Student: The target is cyanate hydratase from Synechococcus sp.: MTSAITEQLLKAKKAKGITFTELEQLLGRDEVWIASVFYRQSTASPEEAEKLLTALGLDLALADELTTPPVKGCLEPVIPTDPLIYRFYEIMQVYGLPLKDVIQEKFGDGIMSAIDFTLDVDKVEDPKGDRVKVTMCGKFLAYKKW

The starting antibody Fv, numbered sequentially along each chain, is: VH: QVQLQESGPGLVKPSETLSLTCTVSGFSIKNHNWHWVRQAPGKGLEWLGVITSQRNKLYNTPFTSRLTISVDTSKNQFSLKLSSVTAADTAVYYCARDHVFYLDHWGQGTLVTVSS VL: EIVLTQSPDFQSVTPKEKVTITCRASQSIGKNLHWYQQKPDQSPKLLIKSAKTLESGIPSRFSGSGSGTDFTLTINSLEAEDAATYYCQQGQSSRLTFGQGTKLEIK

Backbone model:
């Protein structure tokens, strides 16, 4: 369930015909990160909130909410039913264990951070059909012995 | 198709108030931010101010005491008032539409002459 | 206030030549630099947004580059109709500022 401010932001963006890529140019932040602000999964600075709300033509009082850390985690803990989101789940079902094995061979016993982390989406043009490219880069966090 | 048209008196006496209206057609005014820009004869472009769809206003610093920008959504119009004018305020005045802090549509401009 | 300084102020050019106009910001503005063309007795027209993205309907002979403080507008093979004054504008702040303008004339 999306929050009321998420719906306001998305409606204003649609009404003005503004893209996340254009907001990336304005704010100097990655477009996926800006989308995460819309969905209340990241916190904007006061300057970023003011610029965003001004560009969208929204009430600046909404900055109080955008600058407050949100509760993280907006999906139910079940298998996703949206086809686009489900394909990412399916990738982990098929390739998760191979991916873990290759990562730990290179780095040792540990995990990839989703906090010290970047996520980018690109379009790769192809005459046979354009491709979605998702790039993840996160700090490796070794398990410590105690 | 978005169109903007400035209107108002072409001649204003010194010390009086310059008053202009921009009429927007082909698009609703309430979902965008709207700017006024002027250009003195033979000179460059000078940004005057902006009014947002939520009626927040920002004015260029030299004009903060003299400038008022307002919106009338029922007429799909926004307006400029510049008080205490002098000959230095003689210019072509443009209204323009904001997209993401750039101006994608401009009116044709109207010359306002400040003369006794 | 963010000051934009264009160079040159004036340039007389021959058709078919390459023309370069620069714009320098007094502080970093990322890619929030936009270019306008103003022909005599006309209103300004948006050419390039966000440093390098051509506005719809603008000929491909126009291009833009730069980020931070230094920006360039290039016209690759000037045409007679390109005789105009060119302005850069920063949108880093909602308080817009323009460069002083660069006038191009045809020899």
């Amino acid at each position: 369930m999306t929050s009321a401010i998420t719906e306001q932001l998305l409606k204003a963006k649609k009404a003005k015909g503004i893209t996340f890529t254009e907001l990336e140019q304005l704010l100097g932040r990655d477009e996926v990160w800006i989308a995460s602000v819309f969905y209340r999964q990241s916190t904007a600075s006061p300057e970023e909130a003011e610029k965003l709300l001004t560009a969208l033509g929204l009430d600046l009082a909404l900055a109080d909410e955008l600058t407050t850390p949100p509760v993280k985690g907006c999906l139910e803990p079940v298998i996703p039913t949206d086809p686009l989101i489900y394909r990412f789940y399916e990738i982990m079902q098929v390739y998760g264990l191979p991916l873990k094995d290759v990562i730990q061979e290179k780095f040792g016993d540990g995990i990839m951070s989703a906090i010290d982390f970047t996520l980018d989406v690109d379009k790769v043009e192809d005459p046979k059909g354009d491709r979605v490219k998702v790039t993840m880069c996160g700090k490796f966090l070794a398990y410590k012995k105690w | 198709q978005v169109q903007l048209q400035e209107s108002g008196p072409g001649l204003v006496k010194p010390s009086e108030t310059l008053s202009l209206t921009c009429t927007v057609s082909g698009f609703s005014i309430k979902n965008h931010n709207w700017h006024w820009v002027r250009q003195a004869p033979g000179k460059g472009l000078e940004w005057l101010g902006v009014i947002t769809s939520q009626r927040n206003k920002l004015y260029n610093t030299p004009f903060t005491s003299r400038l008022t920008i307002s919106v009338d959504t029922s007429k799909n119009q926004f307006s400029l008032k510049l008080s205490s004018v002098t000959a230095a305020d003689t210019a072509v005045y443009y209204c323009a539409r904001d997209h993401v802090f750039y101006l994608d549509h401009w009116g044709q401009g109207t010359l306002v002459t400040v003369s006794s | 206030e963010i000051v934009l300084t264009q160079s040159p102020d004036f340039q007389s050019v021959t058709p078919k030549e390459k023309v370069t106009i620069t714009c320098r910001a007094s502080q970093s503005i990322g890619k929030n630099l936009h270019w306008y063309q103003q022909k005599p007795d006309q209103s300004p027209k948006l050419l390039i947004k966000s440093a390098k993205t051509l506005e719809s309907g603008i000929p491909s002979r126009f291009s833009g580059s730069g980020s931070g403080t230094d920006f360039t507008l290039t016209i690759n093979s000037l045409e007679a109709e390109d005789a105009a004054t060119y302005y850069c504008q920063q949108g880093q702040s909602s308080r817009l500022t323009f460069g002083q303008g660069t006038k191009l004339e045809i020899k």

Tutor: All structures and effects of sequence changes here are inferred from computational predictions, not measured.

Student: What happens to binding in the VH N31->F variant?

Tutor: It likely goes down. Both residues rest against target A15 from CDR-H1, but with phenylalanine the backbone hydrogen bond to target K16 disappears. The bulky ring may shift the loop, since several contacts elsewhere also rearrange.

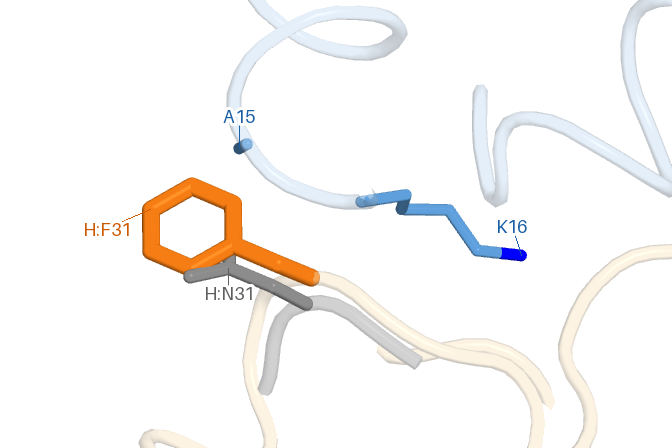
VH N31->F beside target A15 and K16, with the old side chain gray, the new one orange and target residues blue. Here and below, any dashes link polar atoms that lie close in one sampled model; only those that persist from model to model count as bonds in the text.

Student: Is VL G30->K a favourable change for binding?

Tutor: No, it is predicted to be unfavourable. This CDR-L1 glycine has no stable contact, whereas lysine hydrogen-bonds to the backbone of target L27. However, VH H32 loses its packing on target K16, and VH V100 on target L26, which may outweigh the new bond.

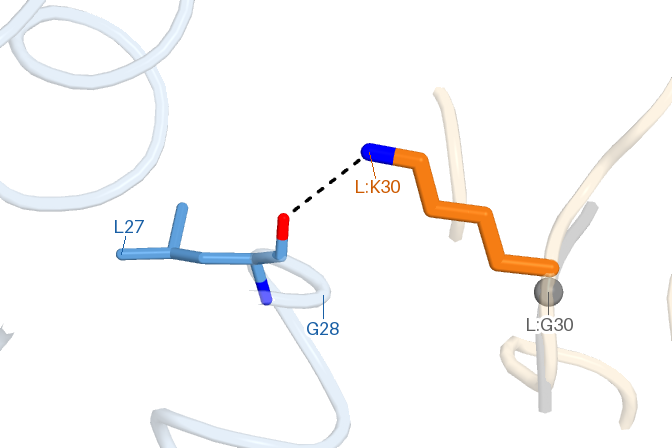
VL G30->K beside target L27 and G28.

Student: Does VL Q92->E raise, lower or preserve binding?

Tutor: It is expected to preserve it. In CDR-L3, a backbone hydrogen bond to target K51 gives way to a salt bridge with the same lysine. The exchange seems even, perhaps because charged groups must shed water to pair.

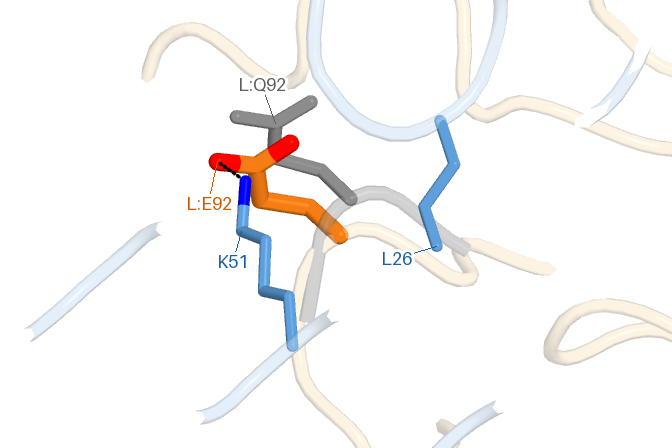
VL Q92->E beside target L26 and K51.

Student: Before I order VH H32->D, does it hurt binding?

Tutor: Yes, predicted binding suffers. The CDR-H1 histidine lies against target K16, which the shorter aspartate hardly reaches. VH D98 gains a salt bridge to that lysine, but this apparently does not compensate.

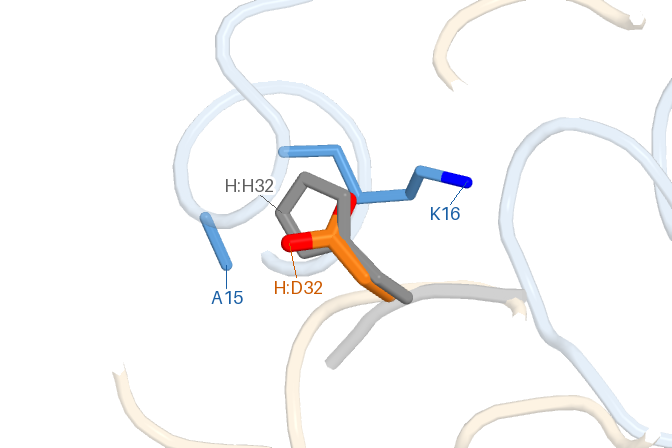
VH H32->D beside target A15 and K16.

Student: What happens to binding with VH H99->Y?

Tutor: It likely drops sharply. This CDR-H3 histidine sits against target I18 and E22 and hydrogen-bonds to the glutamate. With tyrosine, no reliable bound arrangement emerges, so there are no new contacts to interpret. The site plausibly needs histidine's compact size and bonding geometry.

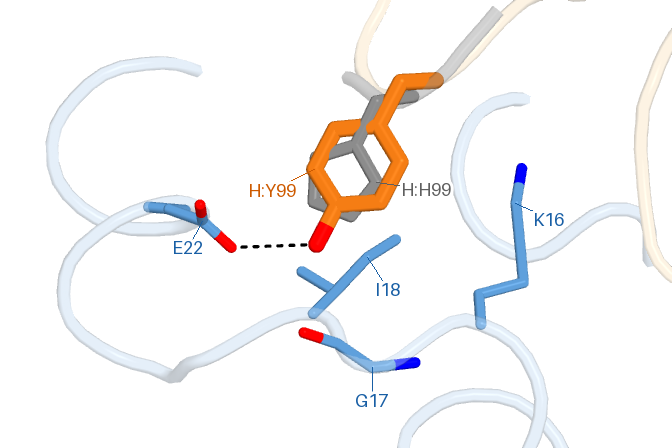
VH H99->Y beside target K16, G17, I18 and E22.

Student: Would you call VH F101->L favourable?

Tutor: No, modelled binding is weaker. The CDR-H3 phenylalanine spans target L26, T54 and A55, while leucine reaches only the first. Both are hydrophobic, so the breadth of the ring probably matters.

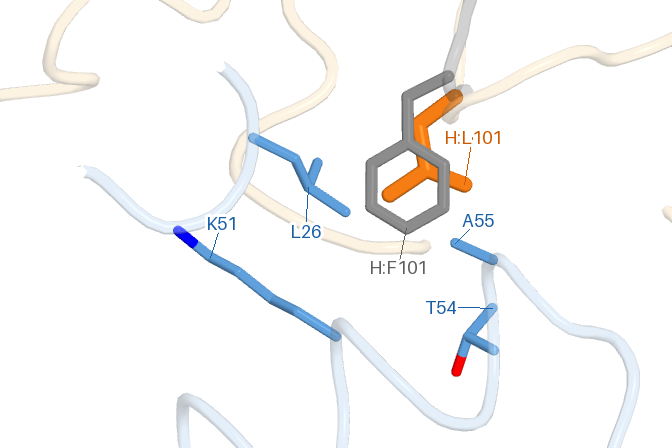
VH F101->L beside target L26, K51, T54 and A55.

Student: Tell me whether VH N56->R raises, lowers or preserves binding.

Tutor: It raises predicted binding, and this variant replaces the start as the best design so far. The CDR-H2 asparagine only grazes target L58 and L60. Arginine lies against target T54 and L60 and hydrogen-bonds to the threonine, so its longer reach may be what helps here.

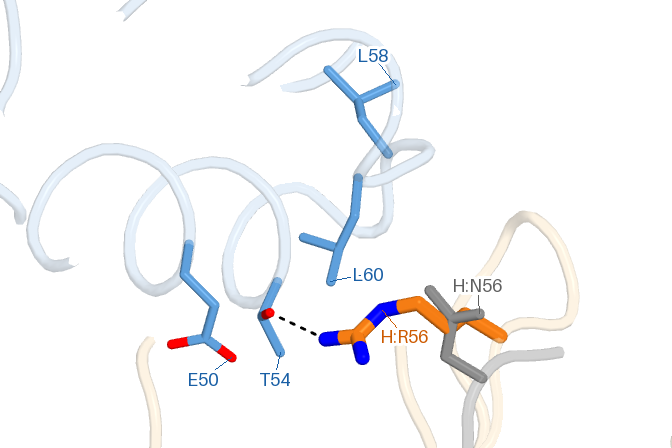
VH N56->R beside target E50, T54, L58 and L60.

Student: With that arginine in place, does VL Q92->E hurt binding?

Tutor: No, it is again essentially neutral in the prediction and is not kept. The backbone hydrogen bond to target K51 is once more traded for a salt bridge. Extra packing elsewhere, including VL S94 on target T54, brings no clear benefit.

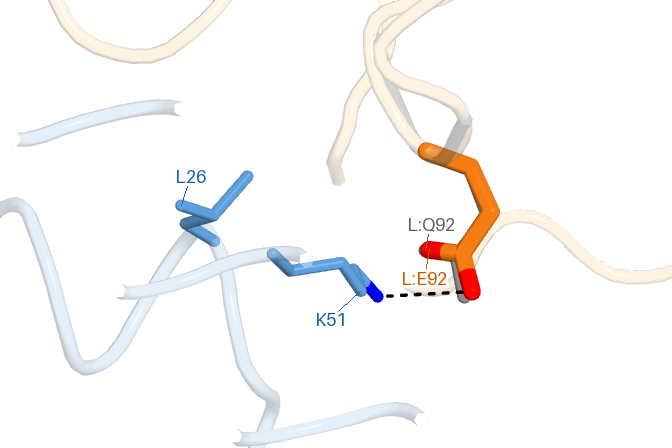
VL Q92->E beside target L26 and K51.

Student: What happens to binding in the VH N33->L variant?

Tutor: It likely stays put, so the best design so far is unchanged. The CDR-H1 asparagine hydrogen-bonds to the backbone of target T54, whereas leucine just brushes target K16, T54, A55 and G57. New hydrogen bonds from VH Q54 and R56 to the target backbone may offset the loss.

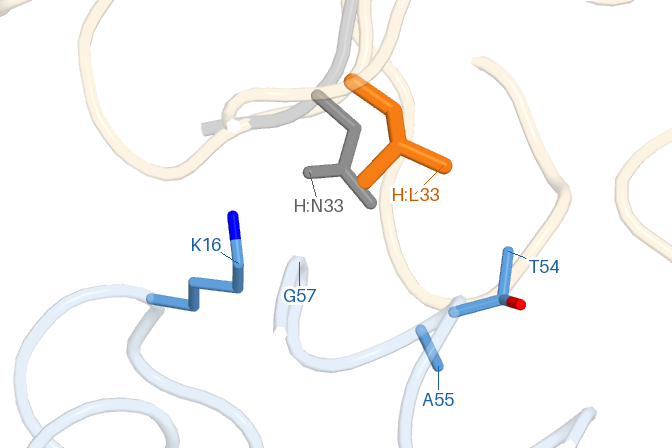
VH N33->L beside target K16, T54, A55 and G57.

Student: Is VL Q92->Y favourable?

Tutor: It is predicted to be neither favourable nor harmful. Tyrosine retains the backbone hydrogen bond to target K51 and adds a hydrogen bond to target E47, while VH F101 loses contact with that lysine. An added polar bond may gain little when water already satisfies its partners.

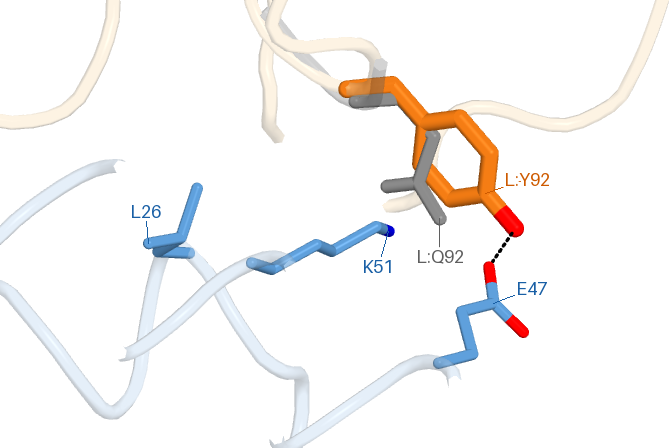
VL Q92->Y beside target L26, E47 and K51.

Student: Does VH T52->I raise, lower or preserve binding?

Tutor: It raises computed binding slightly and joins VH R56 in the best design so far. In CDR-H2, threonine rests on target G57, whereas isoleucine meets target T54, whose methyl group may suit a nonpolar partner. Nearby, VH Q54 loses its contacts with target G57 and L58, possibly limiting the gain.

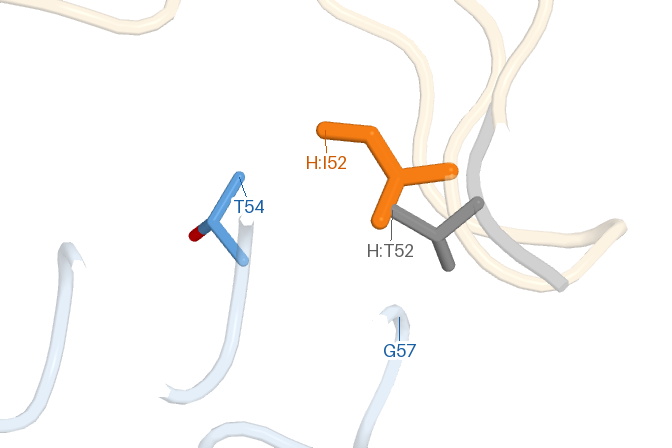
VH T52->I beside target T54 and G57.

Student: Before I order VH N33->L on this background, does it hurt binding?

Tutor: No, it is now predicted to help slightly, and it is carried forward. As before, the hydrogen bond to the target T54 backbone goes and leucine makes only glancing contacts, which do not explain the gain. The new VH I52 may offer leucine more suitable surroundings.

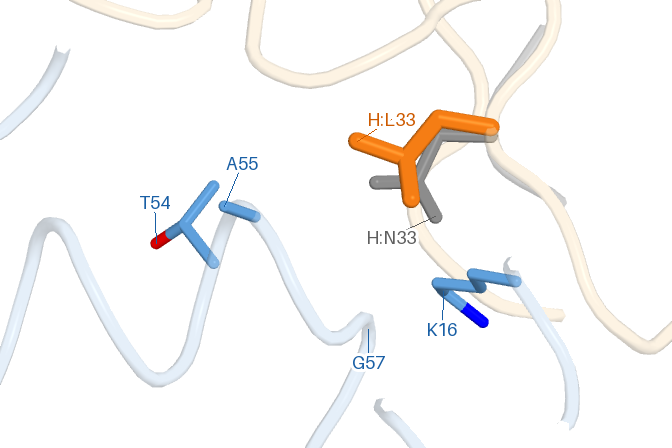
VH N33->L beside target K16, T54, A55 and G57.

Student: What happens to binding with VH R56->S?

Tutor: It likely stays put, and arginine is retained. By now arginine has a salt bridge to target E50, a hydrogen bond to target T54 and packing on target L60, while serine makes no lasting contact. The contacts do not explain the tie. Perhaps arginine matters less once VH I52 and L33 are present.

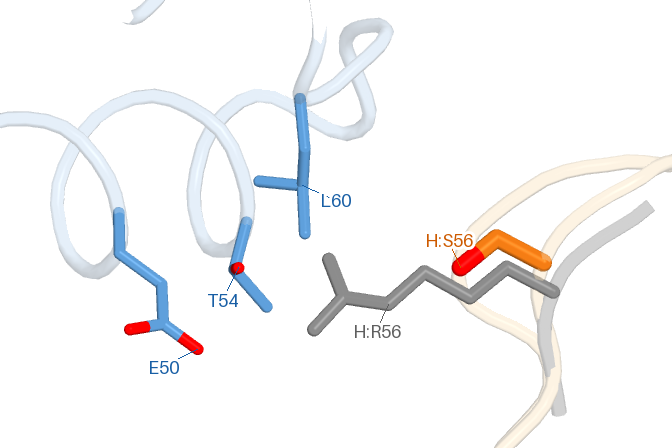
VH R56->S beside target E50, T54 and L60.

Student: Could you say whether VL N32->V is favourable?

Tutor: It comes out neutral in the prediction. Valine keeps this CDR-L1 position against target L26 but cannot make asparagine's hydrogen bond to that residue's backbone. The bond from VL Q92 to target K51 also goes, suggesting that neither is indispensable.

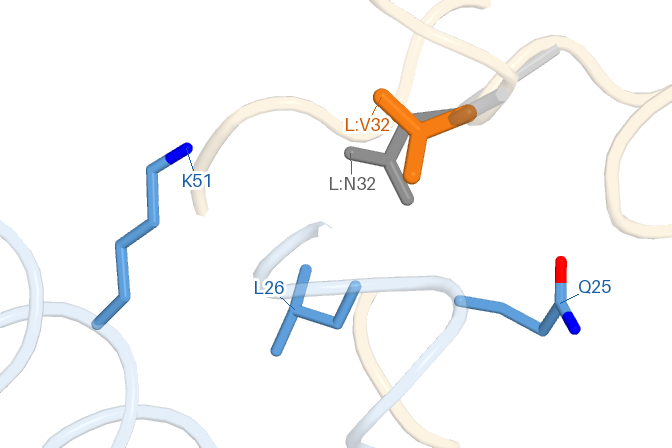
VL N32->V beside target Q25, L26 and K51.

Student: Does VH H32->N raise, lower or preserve binding?

Tutor: It preserves modelled binding. Asparagine only skims target K16, where histidine makes firmer contact. Aspartate loosens the same contact and fares worse, so its charge may be the problem, although that comparison involves a different background.

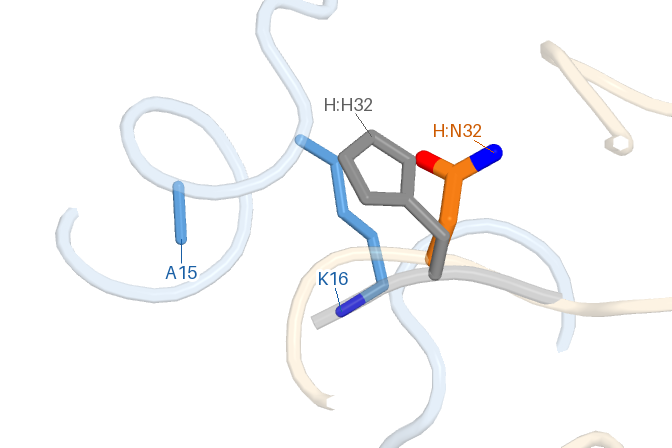
VH H32->N beside target A15 and K16.

Student: Before VL G30->L goes on the order sheet, does it hurt binding?

Tutor: No, it is expected to be essentially neutral. Where glycine has no steady partner, leucine lightly brushes target L26, L27, G28 and K51. There seems to be room for a side chain, so lysine's earlier penalty may reflect its charge or length.

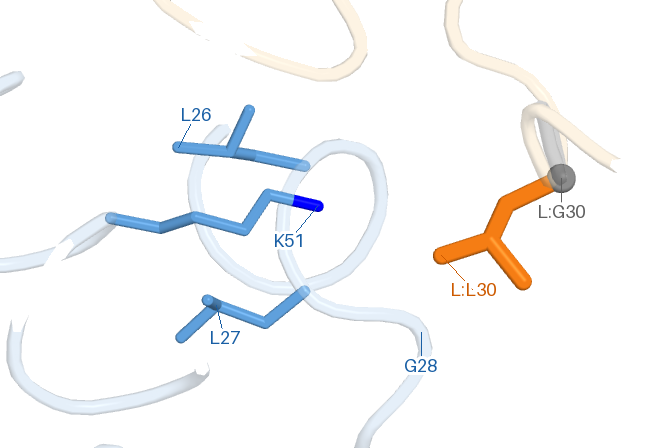
VL G30->L beside target L26, L27, G28 and K51.

Student: What happens to binding in the VL N32->I variant?

Tutor: It likely goes down. Like valine, isoleucine stays against target L26 without the hydrogen bond to its backbone, and VL Q92 loses its bond to target K51. These contacts do not explain why only isoleucine does worse, though its extra bulk may fit poorly.

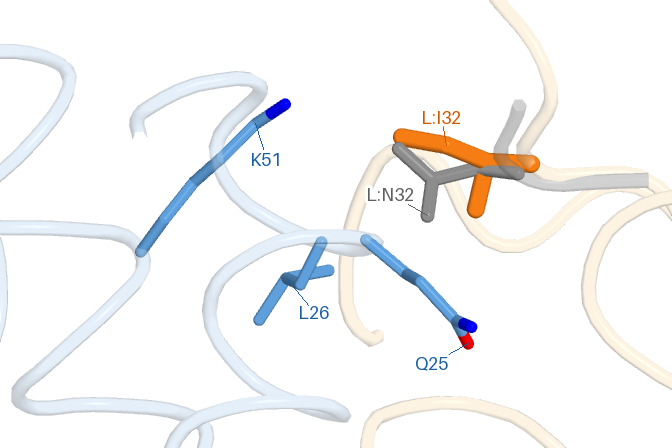
VL N32->I beside target Q25, L26 and K51.

Student: Is VL S94->T a favourable change?

Tutor: It is computed to be neutral. The CDR-L3 serine scarcely reaches target T54, and threonine, with its added methyl group, settles against it. Meanwhile VH N31 loses packing on target A15, and VH H99 on target E22, which may cancel any benefit.

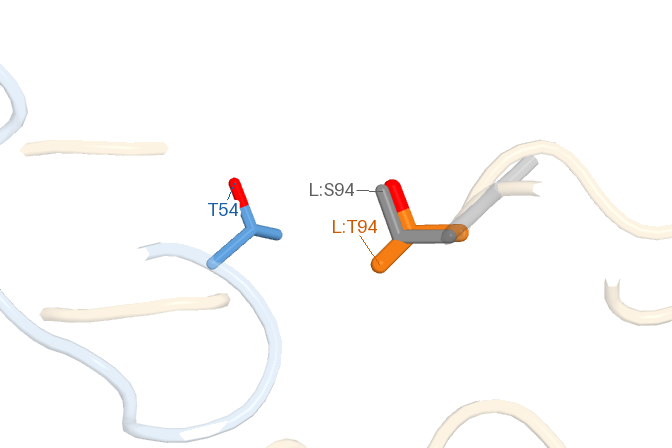
VL S94->T beside target T54.

Student: Tell me whether VH F101->Y raises, lowers or preserves binding.

Tutor: It lowers predicted binding. Tyrosine keeps the ring contacts with target L26, T54 and A55 and adds a hydrogen bond to the target K51 backbone, while VH R55 loses its salt bridge to target D59. Accommodating the hydroxyl may cost more than its bond returns.

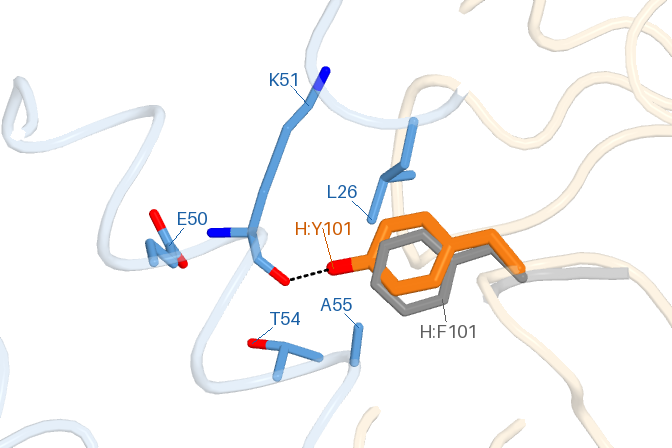
VH F101->Y beside target L26, E50, K51, T54 and A55.

Student: Which design is best overall?

Tutor: The one combining VH N56->R, T52->I and N33->L, with VL unchanged. Its predicted binding is far better than the start's, with moderate confidence in the modelled interface. Its sequence is: VH: QVQLQESGPGLVKPSETLSLTCTVSGFSIKNHLWHWVRQAPGKGLEWLGVIISQRRKLYNTPFTSRLTISVDTSKNQFSLKLSSVTAADTAVYYCARDHVFYLDHWGQGTLVTVSS VL: EIVLTQSPDFQSVTPKEKVTITCRASQSIGKNLHWYQQKPDQSPKLLIKSAKTLESGIPSRFSGSGSGTDFTLTINSLEAEDAATYYCQQGQSSRLTFGQGTKLEIK

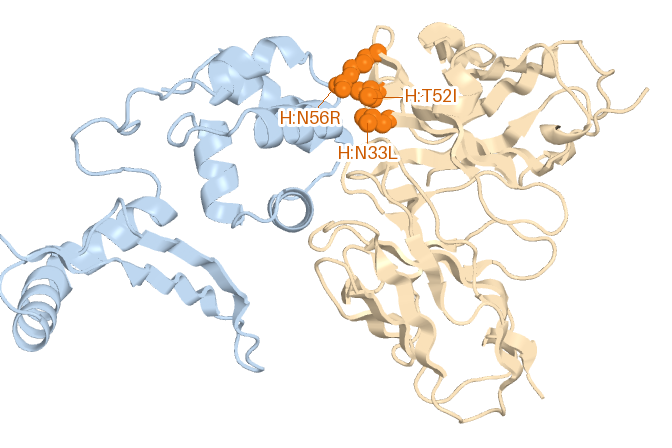
The whole final complex, with the target pale blue, the binder pale orange and side chains that differ from the start as orange spheres.

Student: What does this target want from a binder?

Tutor: The predictions favour two anchors in CDR-H3: histidine at VH 99, against target I18 and E22, and phenylalanine at VH 101, across target L26, T54 and A55. They also prefer asparagine to phenylalanine at VH 31, where the backbone bonds to target K16.

Around target T54, they slightly favour nonpolar side chains: isoleucine at VH 52 and, once that is present, leucine at VH 33. Arginine at VH 56 improves on asparagine, although serine does about as well in the final background. VL 92 and 94 tolerate the alternatives tried, and VL 32 accepts a compact asparagine or valine.

The predictions argue most strongly against tyrosine at VH 99, and also against leucine or tyrosine at VH 101, aspartate at VH 32, lysine at VL 30 and isoleucine at VL 32. An added hydrogen bond or salt bridge does not reliably improve predicted binding here, so preserving the fit of the anchors comes first.